Engineer: A tryptophan on a strand of ribosome-binding factor A sits among the loops of our antibody Fv.

The target is: MGIRLERLSKTIQEEVSSLIRDKLDPAEWGWISVTAVKLSKDLRDAVVFITVFPEEKEKKVLEKLNSMGGFIRKHLSRRLDTKTVPKLRFEIDTLTKLVEKGKLNLPEV

The starting antibody is: VH: QVQLQESGPGLVKPSQTLSLTCSFSGFSISDDKNALGWIRQPSGKGLEWLAHIFSSGTKIYNPSLKSRLTISKDTSKNQVSLKITSVTAADTAVYFCARTYLKRRVTDSWGQGTLVTVSS VL: DIQMTQSTSSLSASVGDRVTITCRASQSIAGYLNWYQQKPGKAVKLLIYWANRLESGVPSRFSGSGSGTDYTLTISSLQQEDFATYFCQQSYTPYATFGQGTKLEIK

This is the structural model for those sequences.
């Protein structure tokens, strides 16, 4: 992945995180963290991976964020240097969730 | 005005259970904007987060200490407690109680701390 | 878990100096970075939240910057009362993690 792709992914992660922070009260929606952004090669699509705490709020958070796609894309269009803003899809980061629950034995780093 | 005050035993012998209580005022743990937590600081060292308890009763522990920690709340008394089992000299530290304000994800109010020494 | 590193453990400066303290996260924390001040005998005080937002009542000589993994706290003109230890902390996850601290000594 090139430097431009990494910069775009990082910017999307930060802007989406800022938007969640401003719009979704943790008391109602939980502690939401954007853990990764995966862009398609043509930059038309992005998958935004999240964790949600507590776990029982995951479904309603995903539904809310995916329903906000147009709003989030409009916000991004004001912040990104690109002429094309990717379509966003939100998914639960299952790898991070499993590590936090202790279900994966990962090597010490 | 938010205030937190820690209460603890001062001295604990190795292998015993360390029990701490935090009394607080100016907010309620039943308000879902607040989480209560414990942080400790060994002499001359950094801050180590131990646990949070949320208004829902959900608890989160530092993974490296999880098997030894128990956090609990008593909403009617405005108190939060922490127990650490099987203490050693490594558990000697100043223990802080603190409020995390969830809307900003910040620990914006800290107690003064209480020193606990683990010594034979 | 997310490790927070403050590579400088101690820093000496004079009143009036511009001071910069750095903090690095082991992975992106997307701007969820807080700065705290600890003085001997005093309660820990929040200075900066969300990387660059100044807490109410904190002097404007304090500012924060950074994104992703790299963050800085700047004191634009050091005052005598700024002698303290400064900690960064990530609030990206519910498992709070603190940097080791940077002790600021005033000459």
């Amino acid at each position: 992945m090139g430097i431009r792709l990494e910069r775009l992914s990082k910017t999307i992660q930060e802007e989406v995180s800022s938007l969640i922070r401003d719009k979704l009260d943790p008391a109602e929606w939980g502690w939401i963290s954007v853990t990764a952004v995966k862009l398609s090669k043509d930059l038309r699509d992005a998958v935004v991976f999240i964790t949600v705490f507590p776990e029982e709020k995951e479904k309603k958070v995903l539904e809310k964020l995916n329903s906000m796609g147009g709003f989030i894309r409009k916000h991004l269009s004001r912040r990104l240097d690109t002429k094309t803003v990717p379509k966003l899809r939100f998914e639960i980061d299952t790898l991070t969730k499993l590590v936090e629950k202790g279900k994966l034995n990962l090597p010490e780093v | 005005q938010v205030q937190l005050q820690e209460s603890g035993p001062g001295l604990v012998k190795p292998s015993q259970t360390l029990s701490l209580t935090c009394s607080f005022s100016g907010f309620s743990i039943s308000d879902d904007k607040n989480a209560l937590g414990w942080i400790r600081q060994p002499s001359g060292k950094g801050l180590e987060w131990l646990a949070h308890i949320f208004s829902s009763g959900t608890k989160i522990y530092n993974p490296s200490l999880k098997s030894r920690l128990t956090i609990s709340k008593d909403t009617s008394k405005n108190q939060v407690s922490l127990k650490i089992t099987s203490v050693t000299a490594a558990d000697t530290a100043v223990y802080f109680c603190a409020r995390t304000y969830l809307k900003r994800r910040v620990t914006d109010s800290w107690g003064q701390g209480t020193l606990v020494t683990v010594s034979s | 878990d997310i490790q927070m590193t403050q590579s400088t453990s101690s820093l000496s400066a004079s009143v009036g100096d511009r001071v910069t303290i750095t903090c690095r996260a082991s992975q992106s924390i997307a701007g969820y970075l807080n700065w705290y001040q600890q003085k001997p005998g005093k309660a820990v005080k929040l200075l900066i939240y969300w990387a660059n937002r100044l807490e109410s009542g904190v002097p404007s000589r304090f500012s924060g910057s950074g994104s992703g993994t790299d963050y800085t706290l700047t004191i634009s003109s050091l005052q005598q009362e700024d002698f303290a230890t400064y900690f960064c902390q990530q609030s990206y996850t519910p498992y709070a993690t603190f940097g080791q601290g940077t002790k600021l000594e005033i000459k």

How should I read the comparisons?

Analyst: Every structure and binding outcome here is computed, not measured. Numbering runs sequentially along each chain, making that tryptophan target W31. Each mutant is built on and compared with the baseline, the best design so far.

Engineer: Is heavy-chain K103Q predicted to bind more strongly or more weakly?

Analyst: Neither, so the baseline stays. The CDR-H3 lysine grazes target D25 and P26, while glutamine rests against A27. The antibody shifts, trading some light-chain hydrogen bonds to target E14 and S17 for others, which may even out.

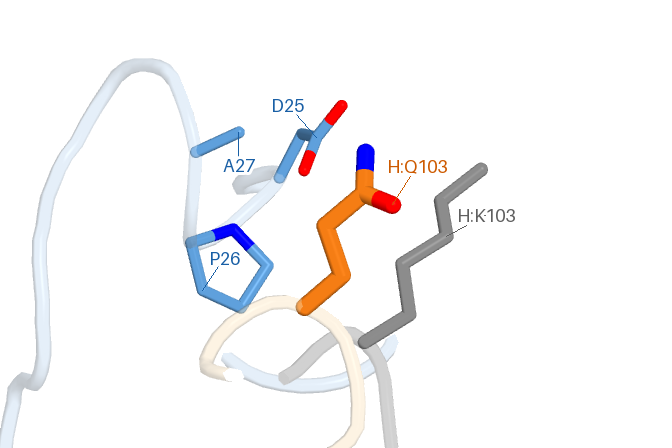
Heavy-chain K103Q, with the old side chain gray, the new one orange and target D25, P26 and A27 blue. Here and below, any dashes link polar atoms that lie close in one sampled model; the discussion ignores those that don't recur across predictions.

Engineer: Summarise what light-chain A30N does to binding.

Analyst: Predicted binding is greatly enhanced, and this becomes the baseline. The CDR-L1 alanine only brushes a target helix. Asparagine hydrogen-bonds to Q13 and S17 on that helix and to the backbone of target V34. Its amide can both donate and accept, and bridging helix and strand probably outweighs the contacts that light-chain Y32 loses.

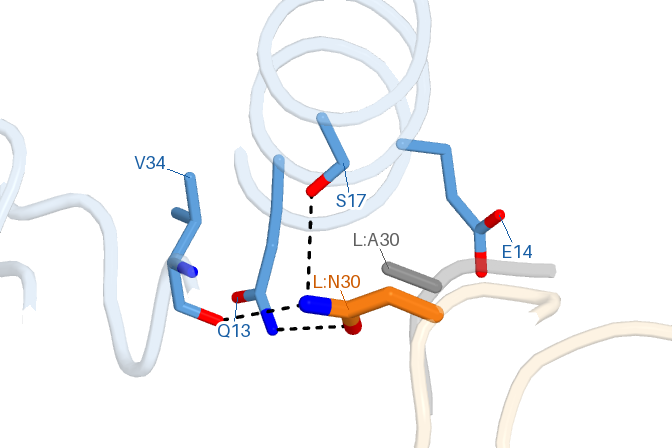
Light-chain A30N beside target Q13, E14, S17 and V34.

Engineer: What's the likely effect of heavy-chain K33G + light-chain N30A?

Analyst: A predicted loss in binding. Heavy-chain position 33, in CDR-H1, hardly reaches target A27 either way. The alanine lies against target E14 but gives up the amide's hydrogen bonds. That is the likelier cause, though glycine's share isn't isolated.

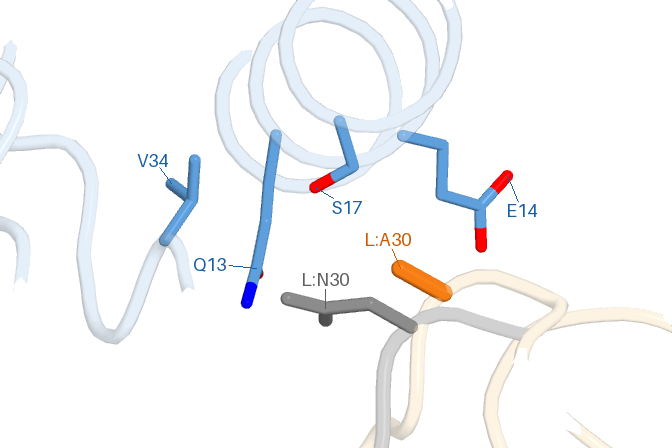
Light-chain N30A beside target Q13, E14, S17 and V34.

Engineer: Stronger or weaker for heavy-chain I60A?

Analyst: Stronger in the prediction, and it joins the baseline. Both side chains touch target F53 from CDR-H2. With alanine, heavy-chain T58 also meets target P54 and light-chain Y32 regains target R21, suggesting a subtly different fit.

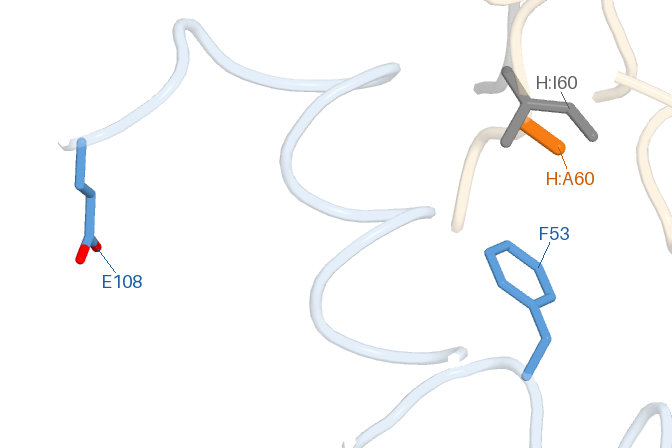
Heavy-chain I60A with target F53 and E108.

Engineer: What is the consequence of heavy-chain L102Y?

Analyst: Sharply reduced binding is predicted. The CDR-H3 leucine lies against target W31. Tyrosine keeps that contact and adds target P26 and A27, while light-chain N30 stops packing against target S17. The larger ring may unsettle the fit despite touching more.

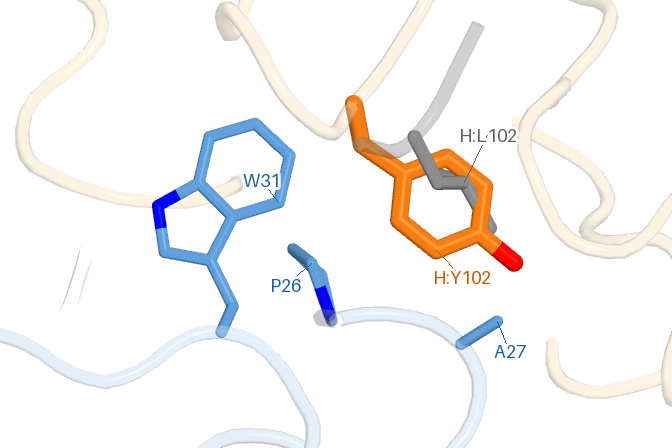
Heavy-chain L102Y with target P26, A27 and W31.

Engineer: What should I expect from light-chain Y95P?

Analyst: A large predicted loss. The CDR-L3 tyrosine only skims target F53 and E100, and proline makes no lasting contact. Such light contacts explain little, but proline's constrained backbone may distort the loop.

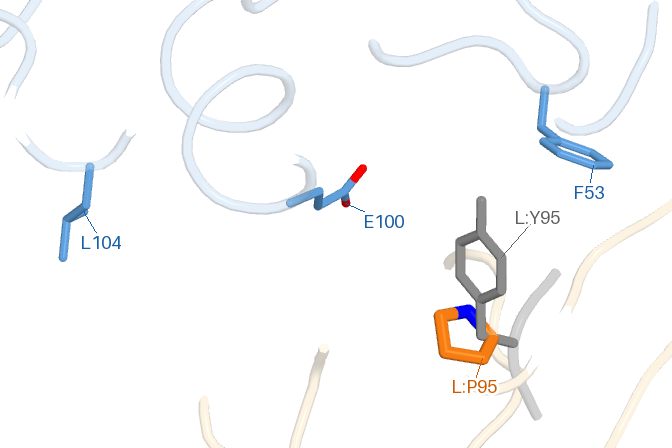
Light-chain Y95P with target F53, E100 and L104.

Engineer: Pick the word for heavy-chain L102R: stronger or weaker?

Analyst: Far weaker, as modelled. Arginine hydrogen-bonds to the backbone of target P26 but abandons leucine's packing against W31, and CDR-H2 loses contacts with target F53 and P54. A charged tip seems a poor replacement for a compact hydrophobic group.

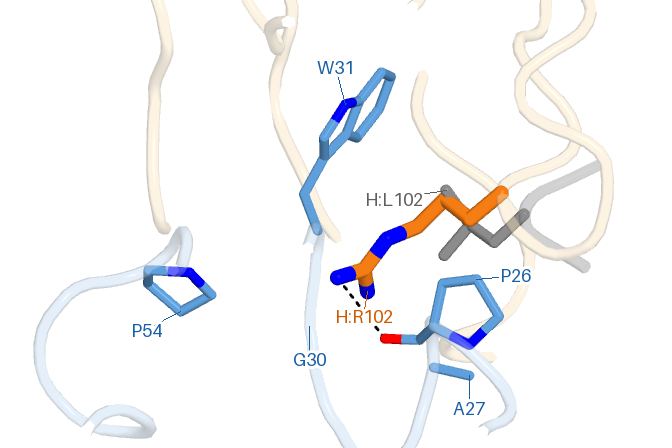
Heavy-chain L102R near target P26, A27 and W31.

Engineer: Sum up heavy-chain K59R + light-chain R53Y.

Analyst: Predicted binding is essentially unaltered, so neither is kept. Either CDR-H2 side chain just grazes target F53. The CDR-L2 tyrosine removes a positive charge near target R21 but finds no stable contact, and heavy-chain T58 leaves target P54. Any eased repulsion brings the pair no net benefit.

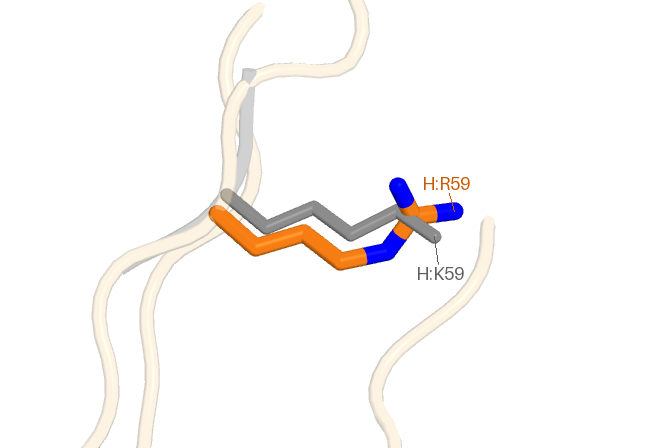
Heavy-chain K59R, with no target residue close enough to draw.

Engineer: What's the likely effect of light-chain T93M?

Analyst: No real change is predicted, and the baseline holds. The CDR-L3 threonine brushes target W31, while the longer methionine reaches more of the surface, all loosely. Light-chain Y95 gains packing and a hydrogen bond with target E100, without evident reward.

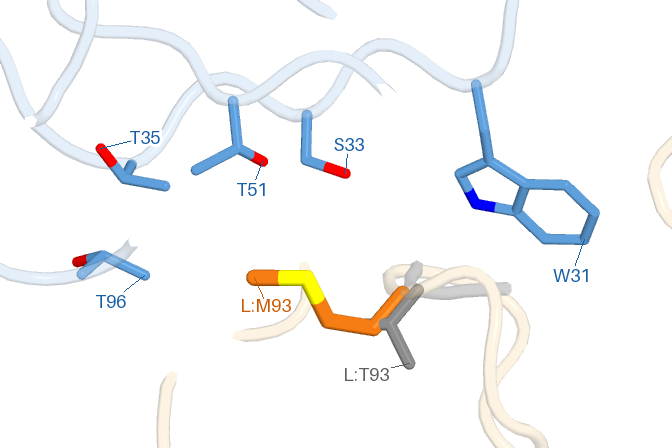
Light-chain T93M near target W31, S33, T35, T51 and T96.

Engineer: Does heavy-chain A60L strengthen or weaken binding?

Analyst: It is predicted to be about equal, so alanine stays. Leucine also contacts target F53, though heavy-chain T58 loses target P54. Since leucine matches alanine where isoleucine falls short, branching near the backbone may matter more than size.

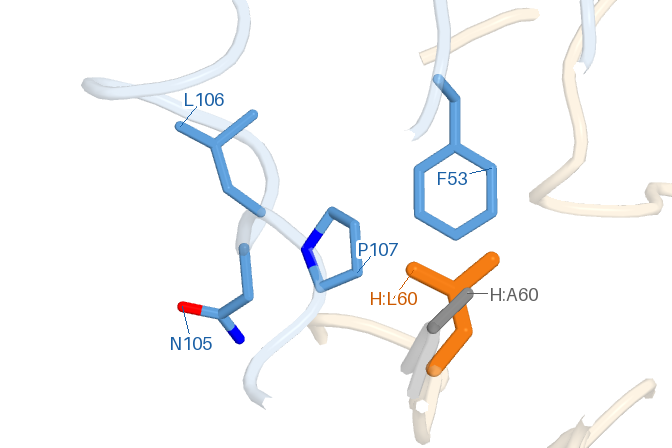
Heavy-chain A60L with target F53, N105, L106 and P107.

Engineer: Summarise the consequence of light-chain N30Y.

Analyst: Greatly reduced predicted binding. Tyrosine packs against and hydrogen-bonds to target Q13, but loses asparagine's bonds to S17 and the V34 backbone. The ring apparently cannot tie helix to strand.

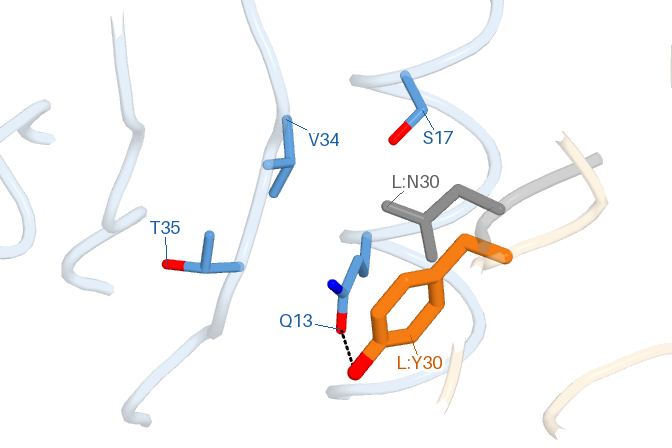
Light-chain N30Y beside target Q13, S17, V34 and T35.

Engineer: What is likely with heavy-chain R105I + light-chain Y92F?

Analyst: Little change in predicted binding, so neither carries forward. In CDR-H3, isoleucine still covers target W31 and exchanges arginine's bond to the I32 backbone for packing against P26. In CDR-L3, phenylalanine loses the hydroxyl's bond to the target V34 backbone but lies against V34 and T35. New packing may offset the lost bonds.

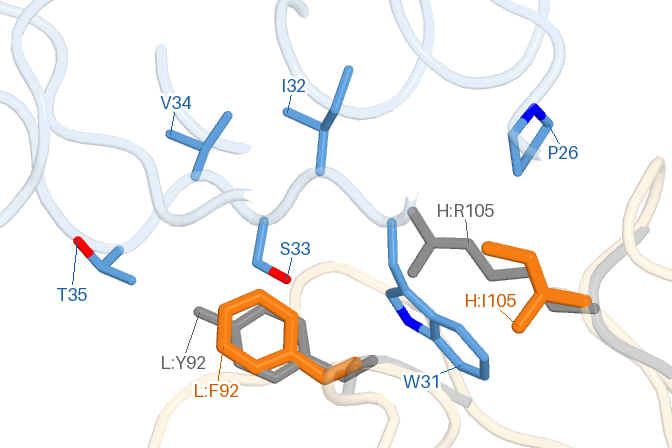
Heavy-chain R105I + light-chain Y92F with target P26 and W31 through T35.

Engineer: Stronger or weaker for light-chain S91D?

Analyst: Weaker, by prediction. Both residues bond to target W31 through the CDR-L3 backbone, and CDR-H3 even gains contacts, so the contacts don't explain it. Partly burying a charge may be the cost.

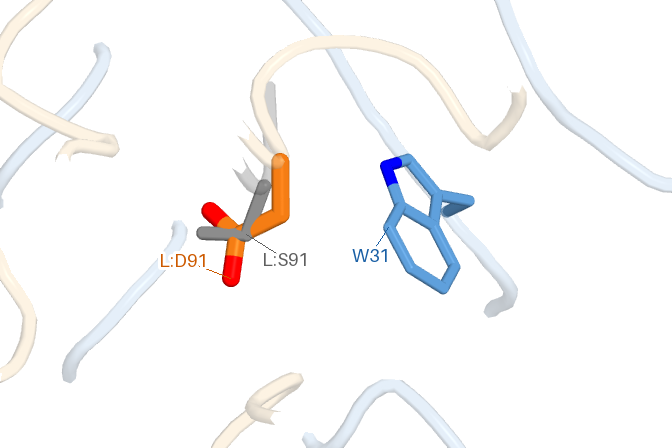
Light-chain S91D beside target W31.

Engineer: Sum up heavy-chain F54A + heavy-chain T58V.

Analyst: Reduced binding is expected. In CDR-H2, valine preserves threonine's packing against target F53 and P54, while alanine loses phenylalanine's contact with F53. The missing aromatic contact is a plausible cause, but the substitutions aren't separated.

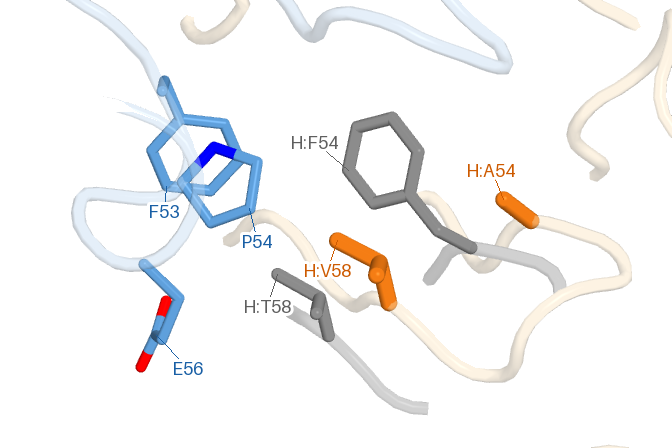
Heavy-chain F54A + heavy-chain T58V with target F53, P54 and E56.

Engineer: What's the likely effect of light-chain N30Q?

Analyst: A predicted loss. Glutamine lies along the target helix and bonds to the E14 backbone, giving up the bonds to Q13, S17 and V34. One extra methylene seems to put the amide out of register.

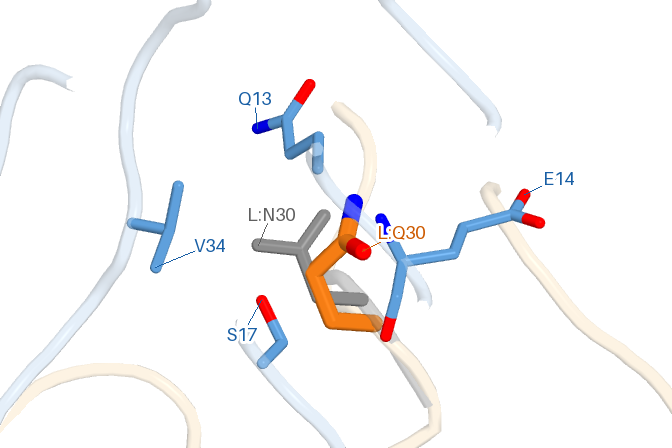
Light-chain N30Q beside target Q13, E14, S17 and V34.

Engineer: Which word fits heavy-chain L102G, stronger or weaker?

Analyst: Weaker, by a wide predicted margin. Glycine leaves target W31 and scarcely reaches P26. Taken with tyrosine and arginine, this suggests that both leucine's shape and its hydrophobicity matter.

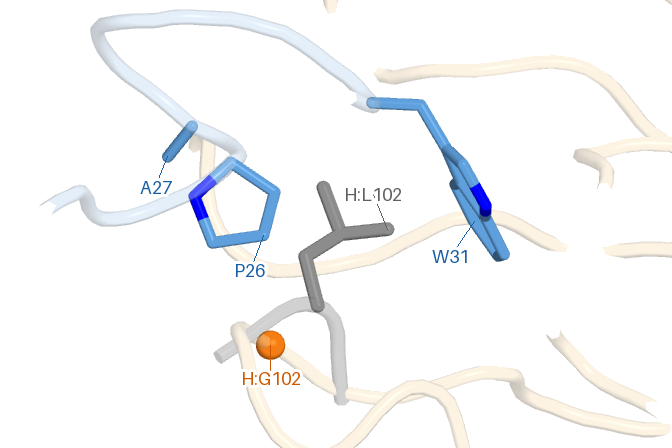
Heavy-chain L102G with target P26, A27 and W31.

Engineer: Summarise heavy-chain T58H + light-chain Y92D.

Analyst: Predicted binding is enhanced, and both enter the baseline. Histidine keeps the packing against target F53 and P54 and adds a hydrogen bond to E56. Aspartate retains the backbone bond to target W31 and now bonds to S33 through its side chain, giving up tyrosine's packing there and its bond to V34. Heavy-chain F54 also reaches target W31. Better polar pairing may explain the gain, but neither substitution can take sole credit.

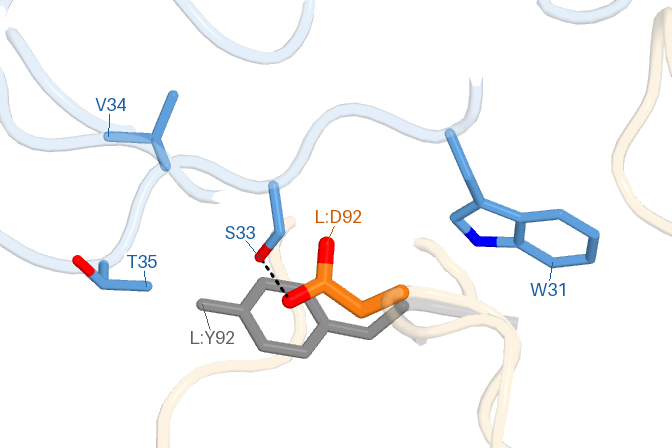
Light-chain Y92D with target W31, S33, V34 and T35.

Engineer: Which design ranks highest overall?

Analyst: The one carrying heavy-chain T58H + I60A and light-chain A30N + Y92D. It is predicted to bind far better than the start, with a confidently modelled interface.

Its sequence is: VH: QVQLQESGPGLVKPSQTLSLTCSFSGFSISDDKNALGWIRQPSGKGLEWLAHIFSSGHKAYNPSLKSRLTISKDTSKNQVSLKITSVTAADTAVYFCARTYLKRRVTDSWGQGTLVTVSS VL: DIQMTQSTSSLSASVGDRVTITCRASQSINGYLNWYQQKPGKAVKLLIYWANRLESGVPSRFSGSGSGTDYTLTISSLQQEDFATYFCQQSDTPYATFGQGTKLEIK

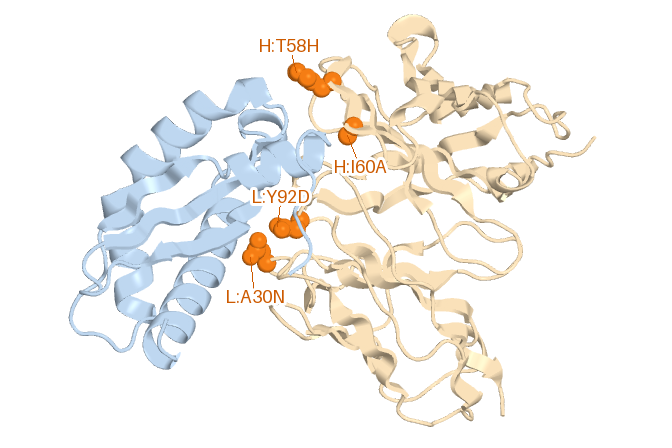
The final complex, with the target pale blue, the antibody pale orange and side chains that differ from the start as orange spheres.

Engineer: What does this target want from a binder?

Analyst: The predictions favor hydrophobic cover for target W31 and F53, with leucine at heavy-chain 102, supported by heavy-chain F54 and light-chain P94. They also favor a short amide, asparagine, at light-chain 30 to link target Q13 and S17 with the V34 backbone. Heavy-chain H58 and light-chain D92 are favored together as polar partners for target E56 and S33, and heavy-chain 60 suits alanine or leucine.

They disfavor tyrosine, arginine or glycine at heavy-chain 102, and alanine or longer side chains at light-chain 30. In light-chain CDR-L3, whose backbone holds target W31, they argue against aspartate at 91 and proline at 95.